Q: The target is a Uma2 family endonuclease from an unclassified Streptomyces.

Target sequence: MPASNAERSGPLEHQQFAVRMRNALEADARRATRDELQVEVETNVFFKPDKSSFLTPDFLVRRGLPGADAFADDTVLVGEVVSGPHNHRLDRRMYRYAEAGVPWYWQVELDPNKAWDVTAVRAYELFTVDQSGHTVKPLRPTAYVRVGEWEPGDLGIEFPEPFAMSVSWEDLAF

Starting minibinder: HLKLSEEEREYYKSKIVEYIIIYHKYNPARGKFFFNSLKNIDEMTAEELVLLFLLARSIAEQILAQ

Predicted structure:
């Protein structure tokens, strides 16, 4: 049988990590906001109402009820797990989320050569540049700006946006 | 694409710090994680550095206008 076009994974460890991140973030999401937030893994983020265009981040946080489709307009954070050298596919995905207006993009770096330990978590905030009147003009009207980074020397992730989060490395460990 | 001289990079870094200090006085929790972003500022590409500058400036100007 041919493989489904819904295949969305890198190494199995990326999927396993995404579940751990979902579990850790779900507890904080439920505690921190009166809006109903869903933390999901391997869920399509639809860029159009007719569902003709989507990407599948490793994990996401969105507004809405359980079981509802994830649309970019209701998605507050997307996360991608990386463990290999940079490639242009990752850049294109990041650009697409920025184009769709997703406010937060997280990158989680794992080291397959060190038992898949987290080596960094990077938080990027969406920025719109077209109203600055500045002499430097980026190629795209929206872009992600790295505003946070956590490494093994930190105790974990502490971050107030898009909701108050406190995630220990123990919560994410295999 | 975008290239900056060493002098231009130092200018942007100094301005980013200036703006983050303003933000930290206004909102210490948010300013704290902006300071965390500076850990790898010397490894940022020119485009990343300018975008961080524009974000930090935008936030600081909003605060000063209040």
């Amino acid at each position: 049988m041919p493989a489904s076009n819904a295949e969305r994974s890198g190494p199995l460890e990326h999927q396993q990590f995404a579940v751990r991140m979902r579990n850790a973030l779900e507890a904080d999401a439920r505690r921190a906001t009166r809006d109903e937030l869903q933390v999901e893994v391997e869920t399509n983020v639809f860029f159009k109402p007719d569902k003709s265009s989507f990407l599948t981040p490793d994990f996401l946080v969105r507004r809405g009820l359980p079981g509802a489709d994830a649309f970019a307009d209701d998605t507050v954070l997307v996360g991608e797990v990386v463990s290999g050298p940079h490639n242009h596919r990752l850049d294109r995905r990041m650009y697409r989320y920025a184009e769709a207006g997703v406010p937060w993009y997280w990158q989680v770096e794992l080291d397959p050569n060190k038992a898949w330990d987290v080596t960094a978590v990077r938080a990027y905030e969406l920025f719109t540049v077209d109203q600055s009147g500045h002499t430097v003009k980026p190629l795209r009207p929206t872009a992600y700006v790295r505003v946070g980074e956590w490494e093994p020397g930190d105790l974990g992730i502490e971050f107030p946006e898009p909701f108050a989060m406190s995630v220990s490395w123990e919560d994410l460990a295999f | 694409h975008l290239k900056l001289s060493e002098e231009e990079r130092e200018y942007y870094k100094s301005k980013i710090v200036e703006y983050i200090i303003i933000y930290h006085k206004y909102n210490p929790a948010r300013g704290k994680f902006f300071f965390n972003s500076l850990k790898n500022i010397d490894e940022m590409t020119a485009e990343e550095l300018v975008l961080l500058f524009l974000l930090a400036r935008s936030i600081a100007e909003q605060i000063l206008a209040q």

A: All structures and effects on binding here are computed, not measured.

Q: Do the binder mutations R30Q and L54F give the target a stronger partner?

A: No, a weaker one is predicted. Binder R30 forms salt bridges with target E125 and E161, while binder L54 rests against target F127 and H134. The variant cannot be placed reliably, so its contacts are unknown.

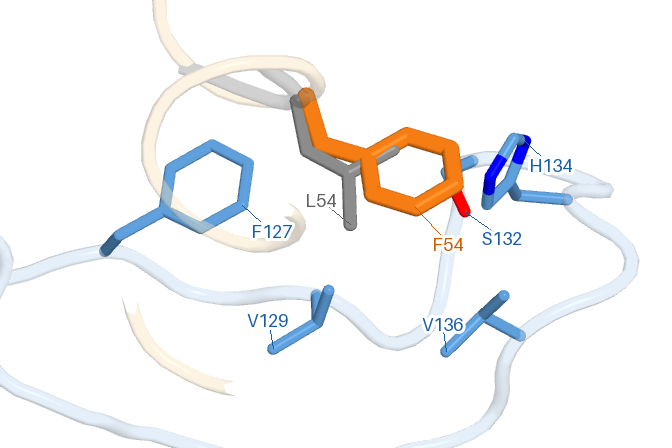
L54F is overlaid on the earlier pose near target F127 and H134, with the old side chain gray, the new one orange and target residues blue. In every panel, a dashed line is a polar contact in that particular model; the text goes by what most predictions agree on, which may be fewer bonds.

Q: What does R30Q alone do to affinity?

A: It reduces predicted affinity. The binding geometry is uncertain, but neutral glutamine cannot form salt bridges, suggesting that this acidic patch favors a positive charge on the binder's second helix.

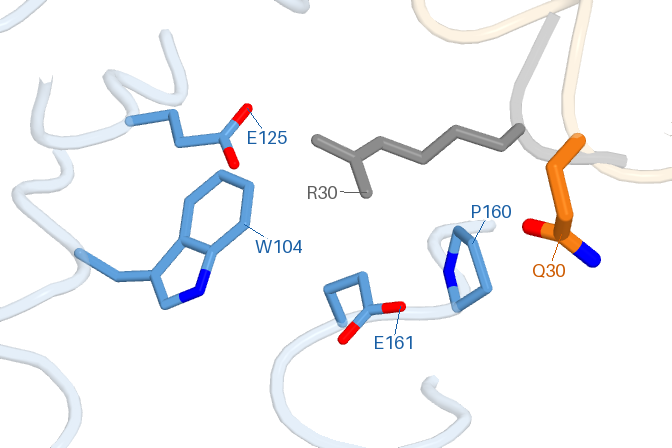
R30Q is overlaid on the earlier pose near target E125 and E161.

Q: Would you expect M44L with L55N to destabilise the complex?

A: Yes, it is likely destabilised. Binder M44, in a loop, only grazes target R146, whereas L55, in the binder's third helix, meets target F127 and V145. Polar asparagine may suit that greasy surface poorly, but neither mutation is isolated and no dependable pose emerges.

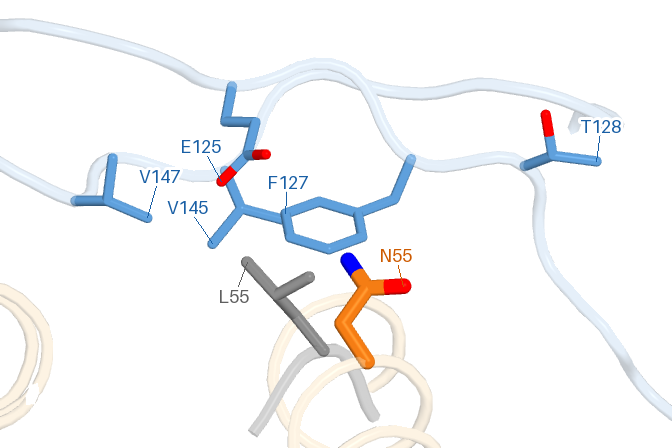
L55N is shown near target F127 and V145.

Q: Does R30E with M44D make a stronger partner?

A: No, a weaker one is predicted, so the start remains the running best. The new contacts are uncertain, but binder E30 could repel target E125 and E161. The contribution of M44D is unclear.

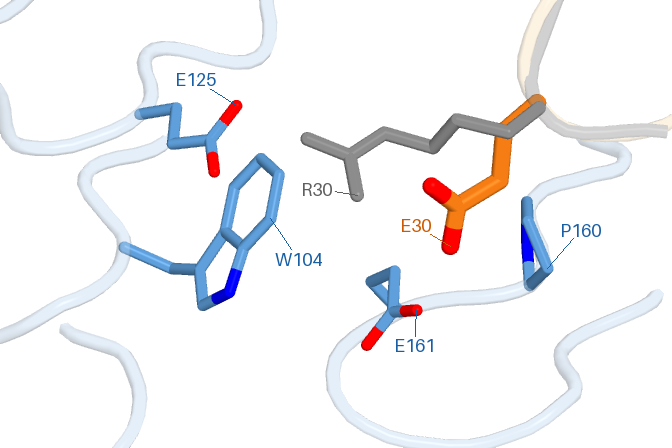
R30E is overlaid on the earlier pose beside target E125 and E161.

Q: What do F33L and M44R do to affinity?

A: They raise predicted affinity greatly, and both carry forward. In the binder's second helix, L33 keeps phenylalanine's contacts with target V147, F159 and P160 and adds W150. Binder R44 lies against target R146 and hydrogen-bonds to its backbone, despite their like charges. Binder N36 and L55 also gain contacts with target G148 and E125, respectively. Either mutation, or both, could be responsible.

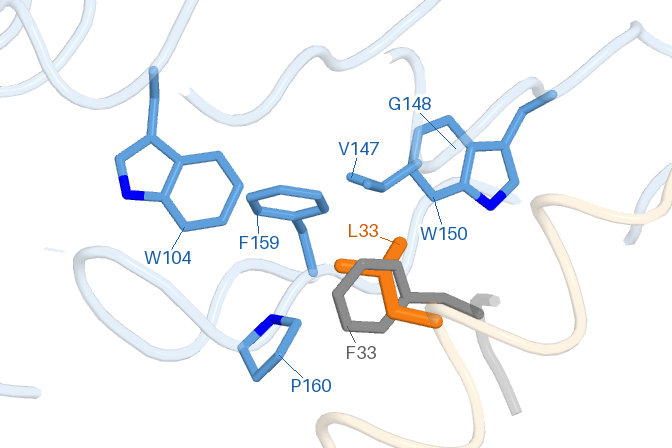
F33L is shown among target V147, W150, F159 and P160.

Q: Would N40H with I59R destabilise the complex?

A: No, it is likely stabilised, and this becomes the running best. Binder loop position 40 switches its hydrogen bond from target E149 to E151. Binder I59 has no consistent contact, but arginine there forms a salt bridge with target E125. Together these may outweigh the contact lost between binder F34 and target V147.

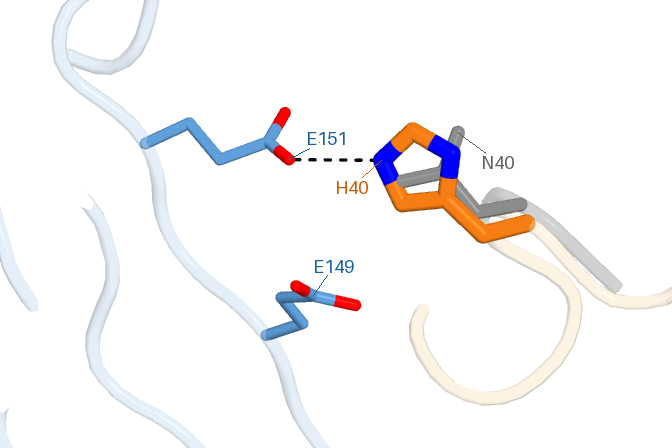
N40H is shown with target E149 and E151.

Q: Does K39A with L54E give a stronger partner than the running best?

A: No, a far weaker one is predicted. Binder K39 hydrogen-bonds to the backbone of target E149 and pairs with D154; alanine instead makes only a backbone hydrogen bond to target R146. Binder E54 still meets target F127 and adds H134, while binder L33 and H40 lose some packing. The missing salt bridge and a charge beside an aromatic ring could both be costly.

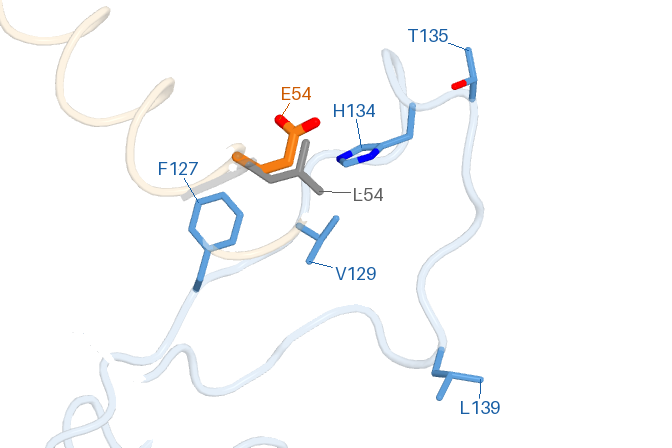
L54E is shown near target F127 and H134.

Q: How do R30I and R44D affect affinity?

A: They sharply reduce predicted affinity. Binder I30 loses the salt bridge to target E125 and merely brushes P160. Binder D44 gains a salt bridge with target R146 but gives up arginine's packing and hydrogen bond. The new charge pair apparently cannot cover these losses.

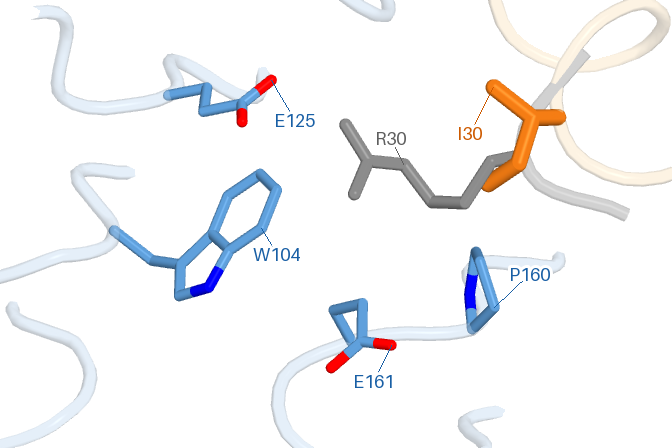
R30I is shown with target E125, P160 and E161.

Q: Would you expect F53Y to destabilise the complex?

A: No, stability likely stays about the same, and the mutation is not kept. Binder F53 has no persistent contact in the running best, and tyrosine only skims target H134, so its hydroxyl seems to add little.

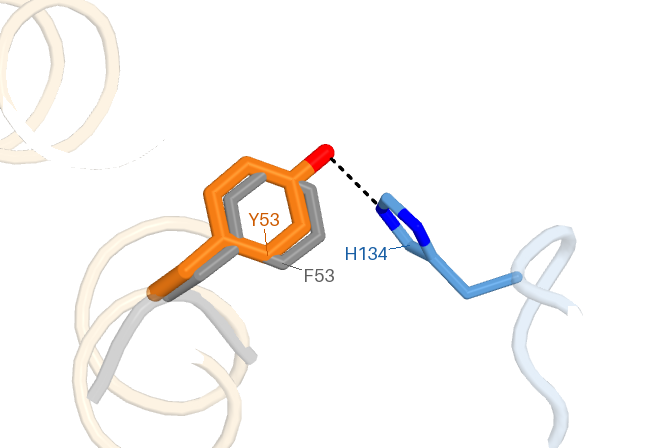
F53Y is shown beside target H134.

Q: Do E47V and V50L make a stronger partner?

A: No, a much weaker one is predicted, with no reliable placement. On the binder's third helix, E47 lightly contacts target P138 and L139, and binder V50 sits against target V136. Leucine might crowd that spot, but the cause is unresolved.

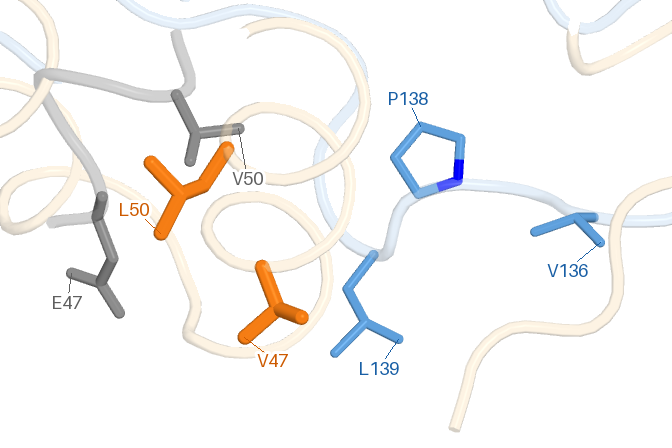
V50L and E47V are shown near target V136, P138 and L139.

Q: What do N36S and L54F do to affinity?

A: They reduce predicted affinity. Binder N36 lies against target G148 and hydrogen-bonds to the E149 backbone, which the shorter serine hardly reaches. Binder F54 adds target V129 and H134 to its F127 contact, and other contacts shift. The extra packing may not repay the lost hydrogen bond, though phenylalanine could itself be unfavorable.

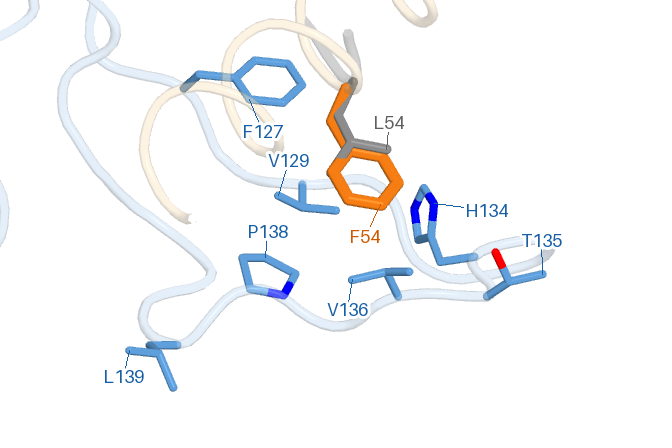
L54F is shown with target F127, V129 and H134.

Q: Would L2F with E47R destabilise the complex?

A: Yes, it is likely destabilised severely. Binder L2, in a terminal loop, contacts target V136, and E47R reverses a binder charge near target P138. Without a trustworthy pose, the contacts cannot explain the drop.

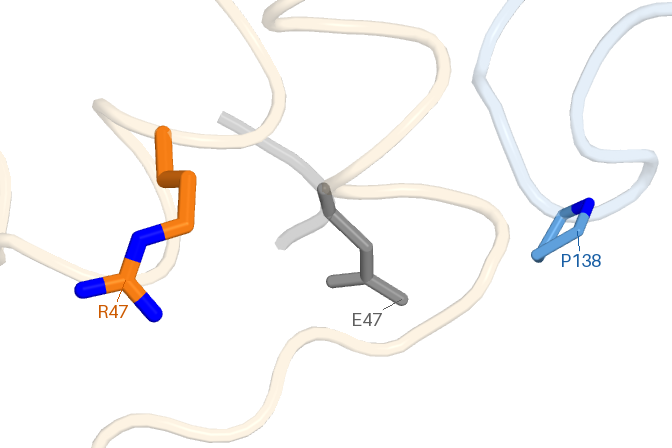
E47R is overlaid on the earlier pose near target P138.

Q: Does L54N give the target a stronger partner?

A: No, a roughly equivalent one is predicted, so leucine stays. Asparagine still rests on target F127, although binder V50 loses contact with target V136. Binder position 54 apparently need not be hydrophobic.

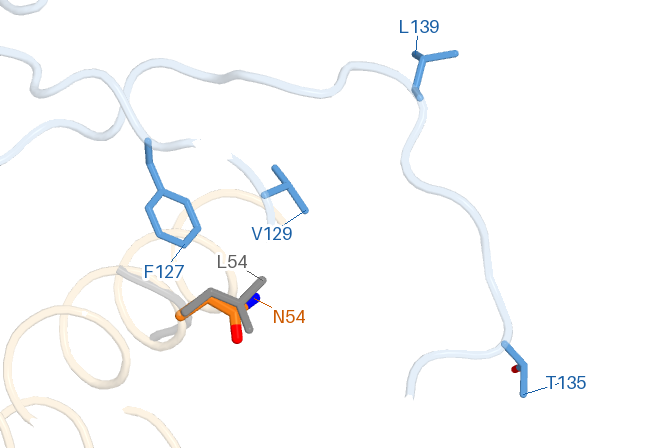
L54N is shown near target F127 and V129.

Q: What happens to affinity with R44E and R59V?

A: Predicted affinity falls steeply. Binder E44 trades arginine's hydrogen bond and packing for a salt bridge with target R146, while binder V59 loses the bridge to target E125. Binder L33 and H40 also shed contacts. As with R44D, another arginine disappears simultaneously, so the acidic residue cannot take sole blame.

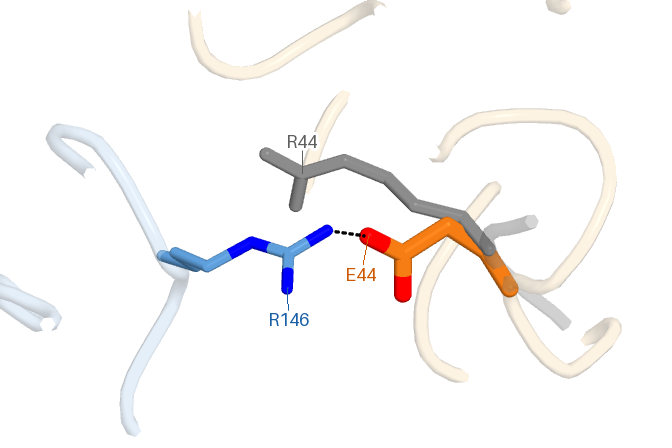
R44E is shown beside target R146.

Q: Would you expect F34Y to destabilise the complex?

A: No, it is likely stabilised, and the mutation joins the running best. Binder F34, in the second helix, has no lasting contact by this stage, whereas tyrosine hydrogen-bonds to target E125 and nestles against E125 and V147. Binder R30 and L33 also reach target W104, although packing against target P160 and E151 diminishes. The hydroxyl plausibly anchors the ring where acidic and hydrophobic surfaces meet.

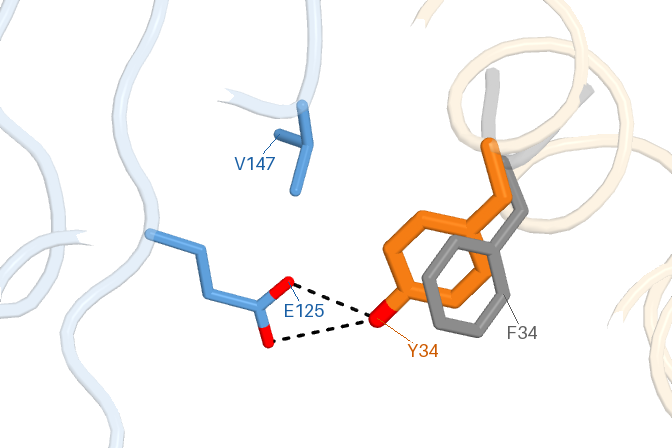
F34Y is shown with target E125 and V147.

Q: Does E61V make a stronger partner?

A: No, a far weaker one is predicted. Binder E61, in the third helix, has no consistent target contact, and the variant's placement is uncertain, so contacts do not explain this result.

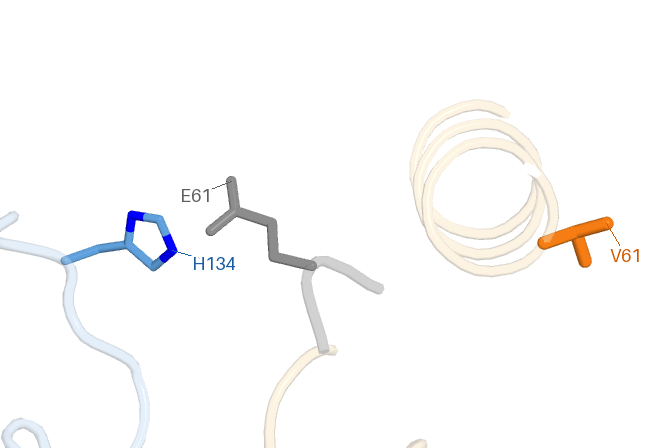
E61V is overlaid on the earlier pose near target H134.

Q: Which design ranks best overall?

A: The variant carrying F33L, F34Y, N40H, M44R and I59R, which is predicted to bind far better than the start.

Its sequence: HLKLSEEEREYYKSKIVEYIIIYHKYNPARGKLYFNSLKHIDERTAEELVLLFLLARSRAEQILAQ

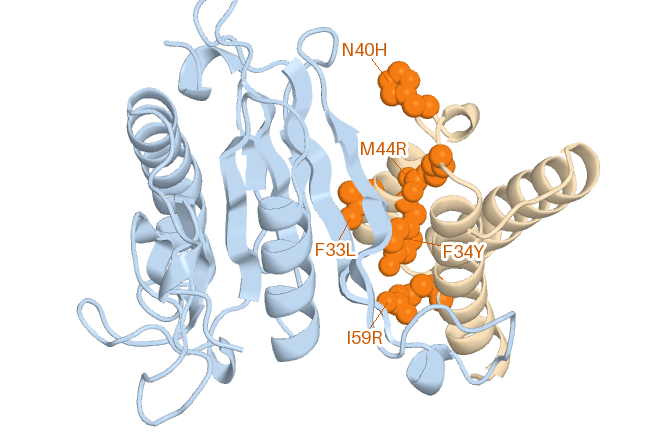
The whole complex shows the target in pale blue, the binder in pale orange and the side chains that differ from the start as orange spheres.

Q: What does this target want from a binder?

A: The predictions favor positive charges and hydrogen-bond donors around target E125 and E161, supplied by binder R30, Y34 and R59. Single mutations support R30 and Y34 directly. They also favor hydrophobic side chains: binder L33 among target W104, V147, W150, F159 and P160, and binder V50, L51, L52 and L55 across target V136, A143, V145 and F127.

Along target residues 146 to 154, the favored binder offers polar N36, K39, H40 and R44, several bonding to the target's backbone, though the evidence comes from paired mutations. The binder tolerates tyrosine at 53 and asparagine at 54.

The predictions argue against replacing binder R30 or introducing E61V and, less certainly, against shortening binder N36 or K39, making L55 polar, or placing an acid at 44 simply because target R146 is nearby.